Substitutions in a minibinder against a GIY-YIG domain protein

The target is a GIY-YIG catalytic domain-containing protein from Actinomycetes.

Target sequence: MLDDAIVQLATANLLSAPHALDNTTALPTTAGVYAWWARPDVLAAFPGIANSGDTKQRMLYLGKASRLRSRVASNHLRDSGRSTLRRTLAGLLMPTEGYRTTWTDRVVLIPEDEARLTGWMHQHLALTWSEHEDPVPLETELISQLHPPLNVDGAQHGSTRDSVKQARAFYYASAGPRPDE

Starting binder: DAEEEYQRLLRALFRALADFRDSGSAAAKRRYRRAYAIFLDFFKNHPEYRDYFKEYDSDDDDDDDDRRRRR

Predicted structure:
Amino acid sequence: MLDDAIVQLATANLLSAPHALDNTTALPTTAGVYAWWARPDVLAAFPGIANSGDTKQRMLYLGKASRLRSRVASNHLRDSGRSTLRRTLAGLLMPTEGYRTTWTDRVVLIPEDEARLTGWMHQHLALTWSEHEDPVPLETELISQLHPPLNVDGAQHGSTRDSVKQARAFYYASAGPRPDE
Amino acid sequence: DAEEEYQRLLRALFRALADFRDSGSAAAKRRYRRAYAIFLDFFKNHPEYRDYFKEYDSDDDDDDDDRRRRR
């Protein structure tokens, strides 16, 4: 099913030197996996593996996309309703940033705070990716091998995973009760 | 009793957050951070309230077609 060579190539690509987010046009429009990186003092309670191409960077989050460029530029960098990463970061950063949420069909950041979180991500995060046409099983395997600290599904149980779950729960509680039935 | 405490902590948190967002003062920020810490401690002591949001534990946000989410 999933070839070890495919996993090894993806791992090498994901651990290469990360790209600043002002270069999202370098992302392919094809399917694949991606990883988000930050220096160790960013979210220091959530240490990840070191990047091979830039040893000052630590992995924070690993995901998949059917369209890599769209996933990163349109969802992760804009839309808390379409990005578990954004909701996780918002929950973790709420005590510092005071982000506010509201209900639509789901809990989202208010527009001002969508912009504030995007600015924070540009300032603190960088990205790597690896193209692959069938990214679902690849993502599953990479999460199990690389243990990105902000992922919950497929993650080992422990205090890091519990802390992420608490931050996400707080994010959702912060919008208050759903406005209608 | 836990539900009363949850609602009380949530209201205190929202008041402190509003004060922080309105003033931006260091004092208001400290009060908000204390309210946040107390509220997170509630989740630690009452995991059933945290786990109520289990649908939010998923990393399944790789959906470029979001029709089911916009409804």
């Amino acid at each position: 099913m999933l070839d070890d060579a495919i996993v090894q190539l993806a791992t090498a690509n994901l651990l290469s030197a990360p790209h600043a987010l002002d270069n999202t046009t370098a992302l392919p429009t094809t399917a694949g996996v991606y990883a988000w990186w930050a220096r160790p003092d960013v979210l220091a309670a959530f240490p990840g593996i070191a990047n091979s191409g830039d040893t000052k960077q630590r992995m924070l989050y690993l995901g998949k996309a059917s369209r890599l460029r769209s996933r990163v530029a349109s969802n992760h960098l804009r839309d808390s309703g379409r990005s578990t990463l954004r909701r996780t970061l918002a929950g973790l950063l709420m005590p510092t940033e005071g982000y506010r949420t509201t209900w639509t069909d789901r809990v989202v950041l208010i527009p001002e705070d969508e912009a504030r979180l995007t600015g924070w991500m540009h300032q603190h995060l960088a990205l790597t990716w690896s193209e692959h046409e069938d990214p679902v099983p690849l993502e599953t395997e990479l999460i199990s091998q690389l243990h990105p600290p902000l992922n919950v599904d497929g993650a080992q149980h422990g205090s890091t995973r519990d802390s992420v779950k608490q931050a996400r729960a707080f994010y959702y509680a912060s919008a208050g009760p759903r406005p209608d039935e | 009793d836990a539900e009363e405490e949850y609602q009380r902590l949530l209201r205190a948190l929202f008041r402190a957050l509003a004060d922080f967002r309105d003033s931006g003062s260091a004092a208001a920020k400290r009060r908000y951070r204390r309210a946040y810490a107390i509220f997170l401690d509630f989740f630690k002591n009452h995991p059933e309230y945290r786990d109520y949001f289990k649908e939010y534990d998923s990393d399944d946000d790789d959906d470029d077609d979001d029709r089911r989410r916009r409804r």

Every structure and effect on binding here is a computational prediction, not a measurement.

1. In the starting design, the first reference, binder Tyr36 rests against target Met94, Pro95 and Phe170 and hydrogen-bonds to the Gly91 backbone. Is binding weaker or stronger with p.Tyr36His? Prediction: Weaker. Histidine keeps only the Pro95 and Phe170 contacts, suggesting that its smaller ring spans this surface less well.

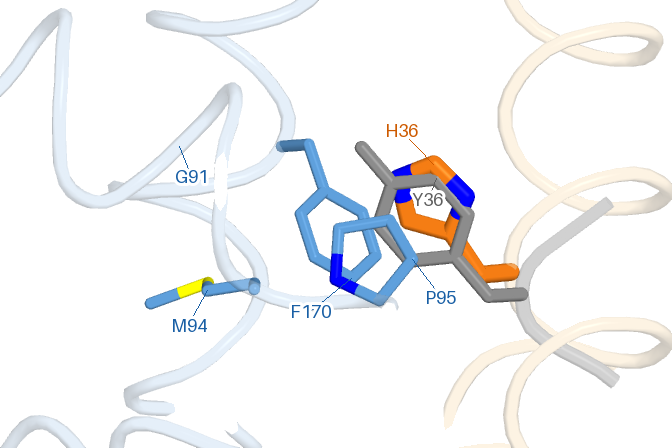
The p.Tyr36His site, with the old side chain gray, the new one orange, and target Gly91, Met94, Pro95 and Phe170 blue. Each close-up shows one of several predicted models, with close polar atoms joined by dashes; a bond that most other predictions lack is treated as absent in the text.

2. Binder Arg21 forms salt bridges with target Glu112 and Asp113 and contacts Gly98 and Arg100, while binder Arg50 lies along target Lys165, Gln166 and Ala169. Do p.Arg21Leu and p.Arg50Ser together improve the binder? Prediction: It appears not; binding worsens greatly. Leucine retains only Arg100, and serine just grazes Ala169. Lost charge pairing and reach probably matter, but neither substitution is isolated.

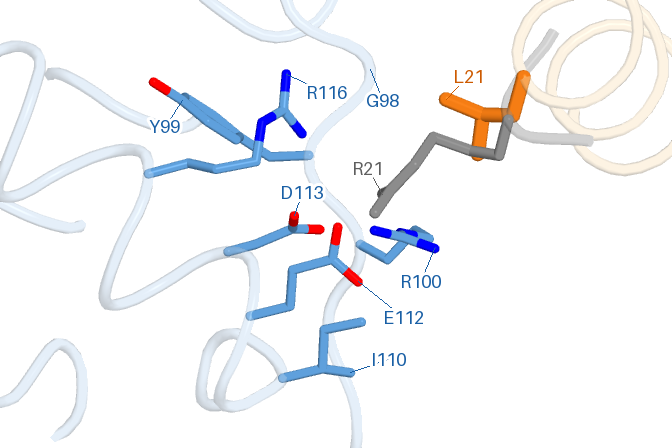
The p.Arg21Leu site, with target Gly98, Arg100, Glu112 and Asp113.

3. Binder Asp62, in a loop, hydrogen-bonds to the backbone of target Ser66. Would dropping p.Asp62Thr from the panel mean missing a better binder? Prediction: No; binding declines sharply. The candidate cannot be placed reliably, so contacts offer no explanation.

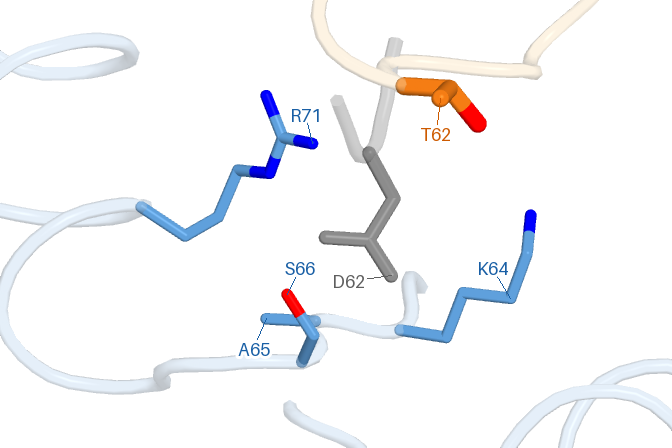
The p.Asp62Thr site, with target Ser66 and Arg71.

4. Binder Phe39, in helix 2, sits against target Phe170 and Ala173. Weaker or stronger: the binder with p.Phe39Tyr? Prediction: Much weaker. Tyrosine hydrogen-bonds to the Phe170 backbone but leaves Ala173, and the binder shifts, its Arg21 losing the salt bridge to target Glu112. Accommodating the hydroxyl seems to cost more than its bond returns.

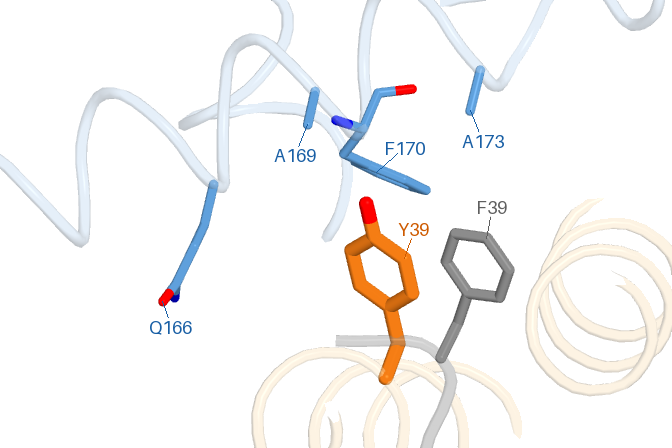
The p.Phe39Tyr site, with target Phe170 and Ala173.

5. Binder Ser58, in helix 3, only brushes target Asp153. Is the binder improved by p.Ser58Met? Prediction: It appears so, and this candidate becomes the reference. Methionine finds no lasting partner, but the binder shifts and its Asp57 settles against target Tyr172. Other contacts disappear, including binder Tyr36's bond to target Gly91. The benefit may be indirect; the contacts do not clearly explain it.

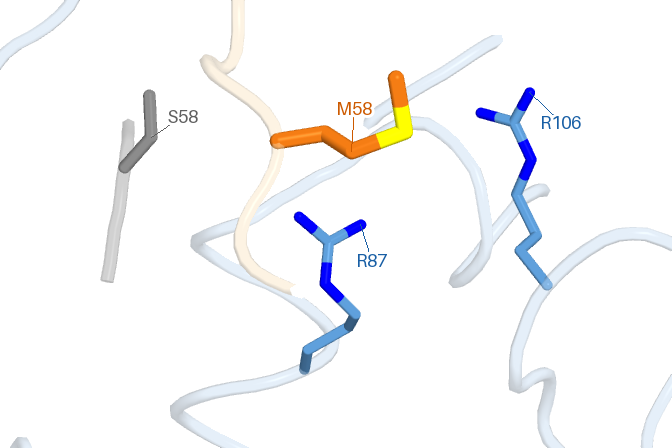
The p.Ser58Met site, with target Arg87 and Arg106 and the old binder overlaid on the new pose.

6. Binder Asp57 pairs with target Arg168 and hydrogen-bonds to Tyr172, whereas binder Asp59 has no consistent partner. Would omitting the candidate with p.Asp57Gln and p.Asp59Arg forfeit a better binder? Prediction: No; binding falls steeply. No dependable arrangement emerges. Losing the salt bridge is a plausible cause, though this candidate cannot separate the two substitutions.

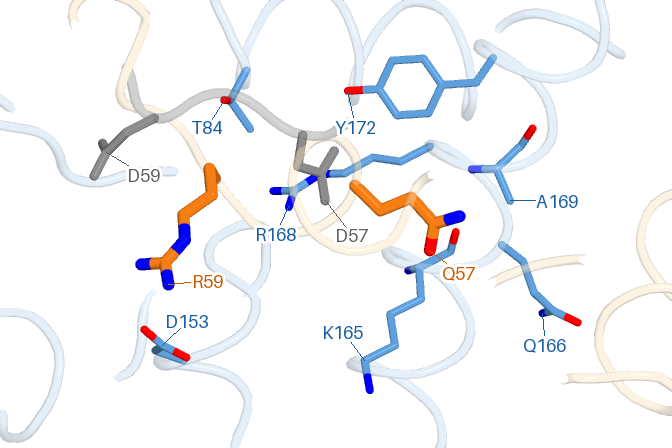
The p.Asp57Gln and p.Asp59Arg sites, overlaid on the earlier pose, with target Arg168 and Tyr172.

7. Binder Leu13 lightly touches target Phe170, and binder Asp61 grazes target Arg71. Is binding weaker or stronger with p.Leu13Tyr and p.Asp61Gly? Prediction: Much weaker. The binder's placement becomes uncertain. Tyrosine might crowd the interface, or glycine might loosen the loop, but neither explanation is established.

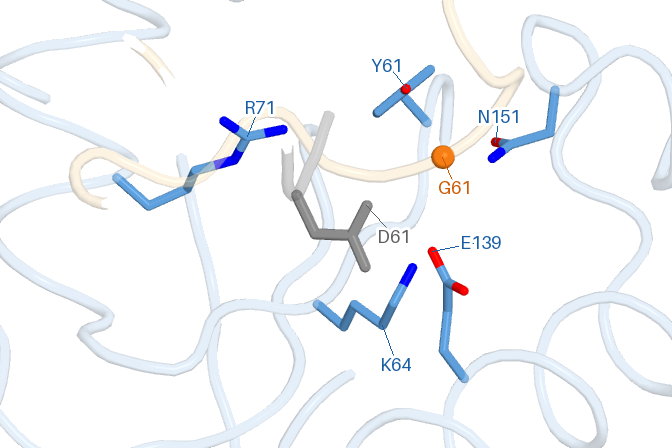
The p.Asp61Gly site, overlaid on the earlier pose, with target Lys64 and Arg71.

8. Binder Lys29, in helix 2, scarcely reaches target Pro95 and Thr96. Does p.Lys29His improve the binder? Prediction: It appears not; binding is about the same, and the reference stands. Histidine hydrogen-bonds to the backbone of both residues, while the pose shifts and binder Arg33 loses its own bond to target Pro95. The gains and losses may cancel.

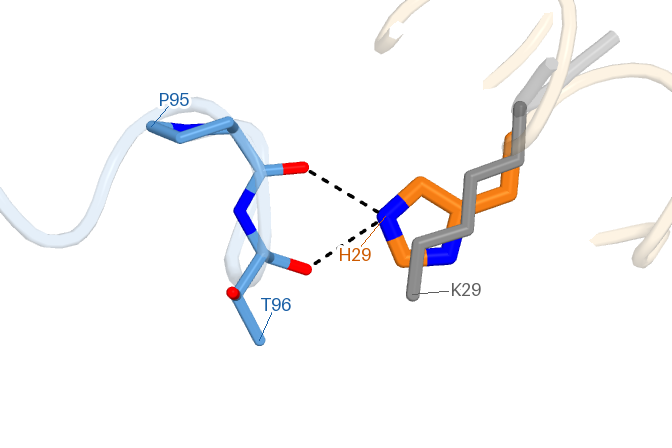
The p.Lys29His site, with target Pro95 and Thr96.

9. Binder Phe20 covers target Gly98, and binder Arg33 hydrogen-bonds to the backbone of target Pro95. Would skipping p.Phe20Gly with p.Arg33Lys mean missing a better binder? Prediction: No; binding is far weaker. The modelled complex is unreliable. Glycine removes a ring and tends to destabilize helices, which could explain this, but the lysine may also contribute.

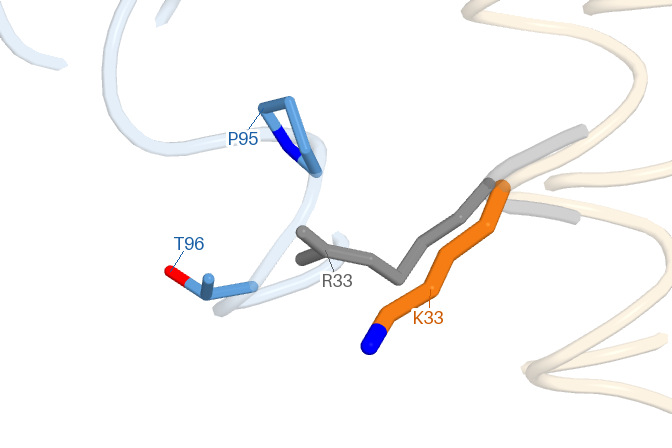
The p.Arg33Lys site, with target Pro95 and Thr96.

10. Binder Lys54, in helix 3, makes no persistent target contact. Weaker or stronger: the binder with p.Lys54Phe? Prediction: Far weaker. The ring reaches target Val152, Lys165 and Arg168, but binder Arg50 loses its packing against target Lys165 and Ala169, and binder Leu10 leaves target Ala173. The new contacts apparently displace more useful ones.

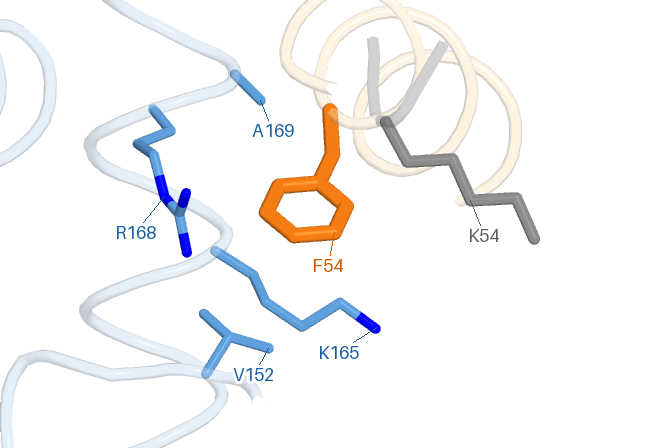
The p.Lys54Phe site, with target Val152, Lys165, Arg168 and Ala169.

11. Binder Arg50 now forms a salt bridge with target Asp162 while lying along Lys165, Gln166 and Ala169. Is the binder improved by p.Arg50Lys? Prediction: It appears not; binding worsens sharply. Lysine only skims Asp162 and Ala169. Positive charge alone seems insufficient without arginine's reach and broad guanidinium group.

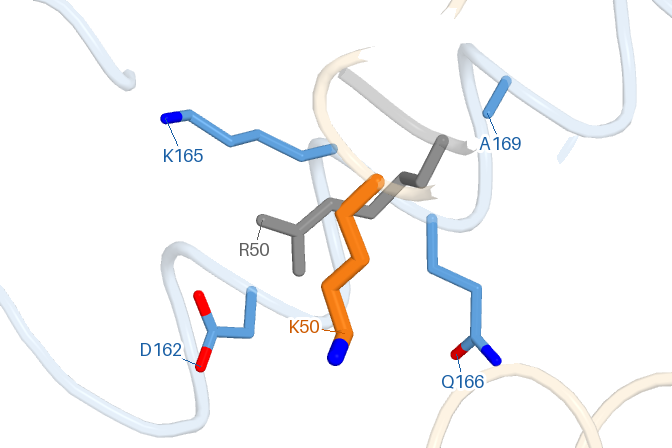
The p.Arg50Lys site, with target Asp162, Lys165, Gln166 and Ala169.

12. Binder Lys29 brushes target Pro95 and Thr96, and binder Leu40 rests on target Gln166 and Phe170. Would dropping p.Lys29His with p.Leu40Ile mean missing a better binder? Prediction: Yes; it binds better and becomes the reference. Histidine again bonds to the Pro95 and Thr96 backbone, isoleucine keeps leucine's partners, and binder Lys44 gains contact with target Gln166. Since p.Lys29His alone is neutral, the branched isoleucine probably refines the fit, by itself or together with histidine.

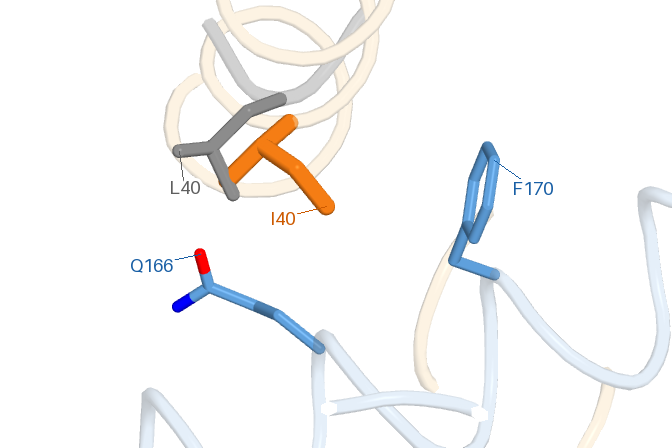
The p.Leu40Ile site, with target Gln166 and Phe170.

13. Binder Phe20, in helix 1, still covers target Gly98. Is binding weaker or stronger with p.Phe20Leu? Prediction: Much weaker. Leucine holds no lasting contact, the binder shifts, and its salt bridges to target Glu112 and Arg87 disappear. Glycine leaves the backbone exposed, and a flat ring probably covers it better than leucine can.

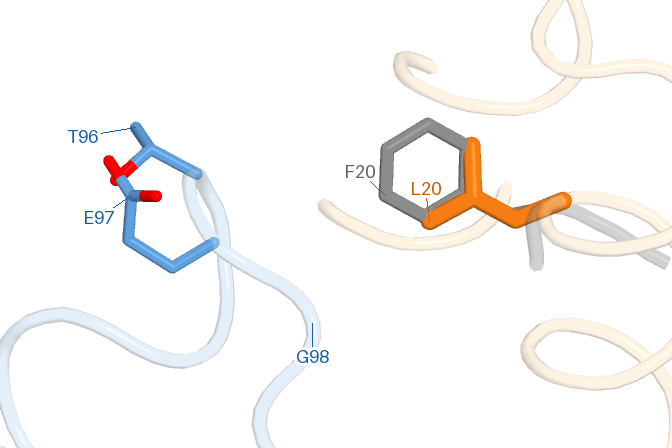
The p.Phe20Leu site, with target Thr96, Glu97 and Gly98.

14. Binder Asp57 still engages target Arg168 and Tyr172, while binder Asp59 grazes target Arg106. Do p.Asp57Gln and p.Asp59Arg improve this newer reference? Prediction: It appears not; binding worsens. The binder sits differently, with glutamine just reaching target Ala169 and arginine lying against Tyr172. That contact apparently cannot replace aspartate's salt bridge and hydrogen bond.

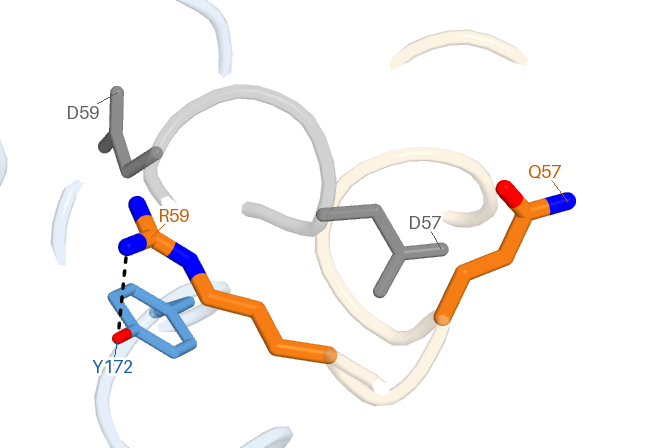
The p.Asp57Gln and p.Asp59Arg sites, with target Tyr172 and the old binder overlaid on the new pose.

15. Binder Leu13, in helix 1, now sits against target Phe170. Would leaving out p.Leu13Glu forfeit a better binder? Prediction: No; binding declines steeply. No trustworthy placement results. A likely reason is the cost of burying a carboxylate in a hydrophobic contact.

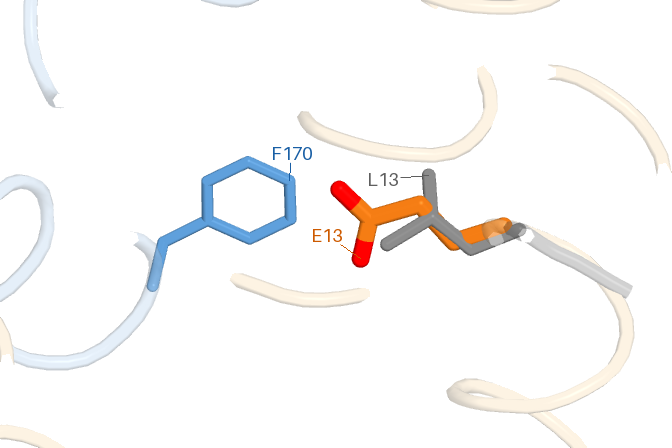
The p.Leu13Glu site, overlaid on the earlier pose, with target Phe170.

16. Binder Phe43, in helix 2, contacts target Ala169 and Phe170. Weaker or stronger: the binder with p.Phe43Tyr? Prediction: Far weaker. Tyrosine lies against target Gln166 and Ala169, and both it and binder Ile40 lose target Phe170. As at binder position 39, a hydroxyl seems to disturb close nonpolar packing.

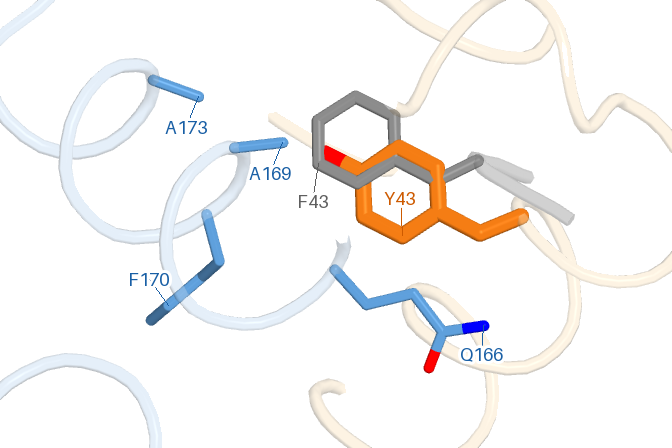
The p.Phe43Tyr site, with target Gln166, Ala169 and Phe170.

17. Binder Asp66, in helix 4, has no regular partner on the target. Does p.Asp66Glu improve the binder? Prediction: It appears not; binding hardly changes, and the reference stands. Glutamate also finds no partner, so extra length at the same charge probably matters little here.

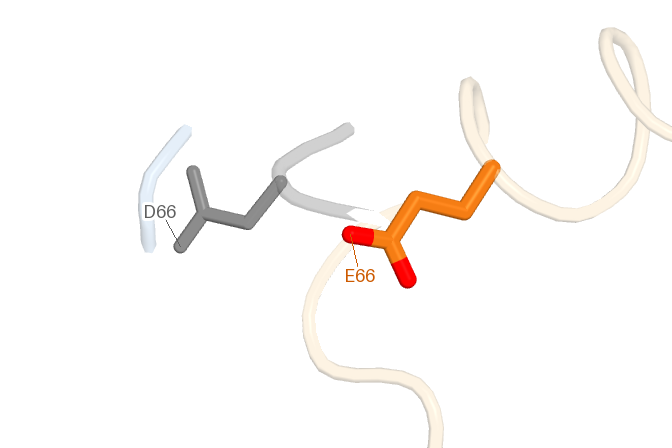
The p.Asp66Glu site, with the old binder overlaid on the new pose.

18. Binder Asp59, in helix 3, makes marginal contact with target Arg106. Would dropping p.Asp59Arg alone mean missing a better binder? Prediction: No; it binds about the same and is not kept. Arginine approaches the like-charged target Arg178, while target Arg87 trades its salt bridge from binder Asp60 to Asp57. This tolerance suggests that candidate 14 suffers from p.Asp57Gln, alone or in combination.

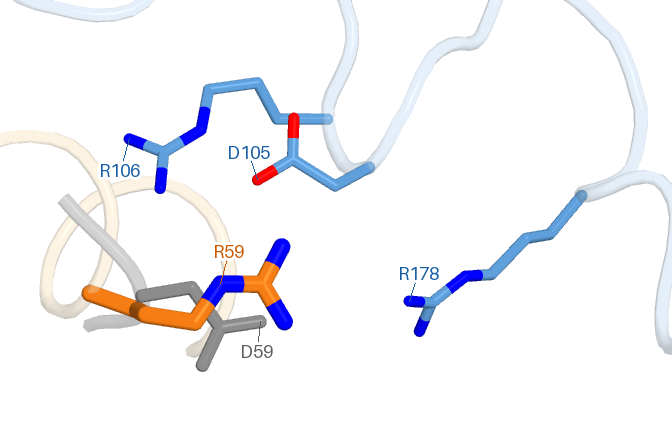
The p.Asp59Arg site, with target Asp105, Arg106 and Arg178.

The best design overall is candidate 12, carrying p.Lys29His, p.Leu40Ile and p.Ser58Met. Its interface is modelled with confidence, and it is predicted to bind far better than the starting design.

Final binder: DAEEEYQRLLRALFRALADFRDSGSAAAHRRYRRAYAIFIDFFKNHPEYRDYFKEYDMDDDDDDDDRRRRR

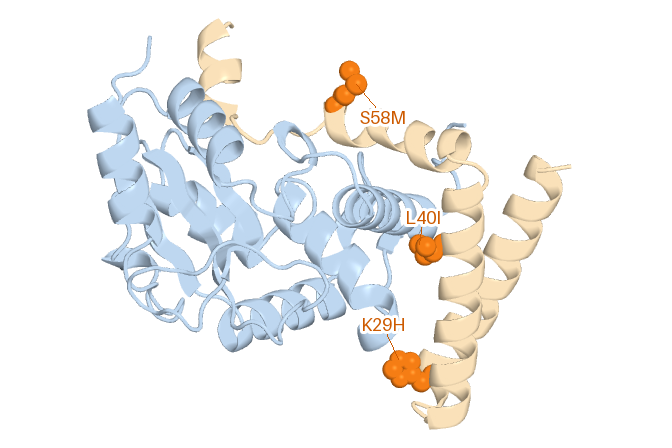
The final complex, with the target pale blue, the binder pale orange and the side chains changed from the start as orange spheres.

The predictions favor a hydrophobic face against target Ala169, Phe170 and Ala173, built from binder Leu13, Phe39, Ile40 and Phe43, with Tyr36 reaching across to target Pro95. Near target Gly98, they favor a phenyl ring at binder position 20. Complementary charges surround this face: binder Arg21 meets target Glu112 and Asp113, binder Arg50 meets target Asp162, and binder Asp57 meets target Arg168. Of these three, only Arg50 is tested alone. Binder Asp62, beside target Arg71, also appears worth keeping.

Binder Met58 is favored despite lacking a stable contact, and His29 is part of a gain only alongside Ile40. Binder positions 59 and 66 tolerate the single substitutions tried. Within the binder, the predictions argue against hydroxyls on Phe39 or Phe43, a negative charge at 13, smaller side chains at 20, 36 or 50, and a bulky ring at 54.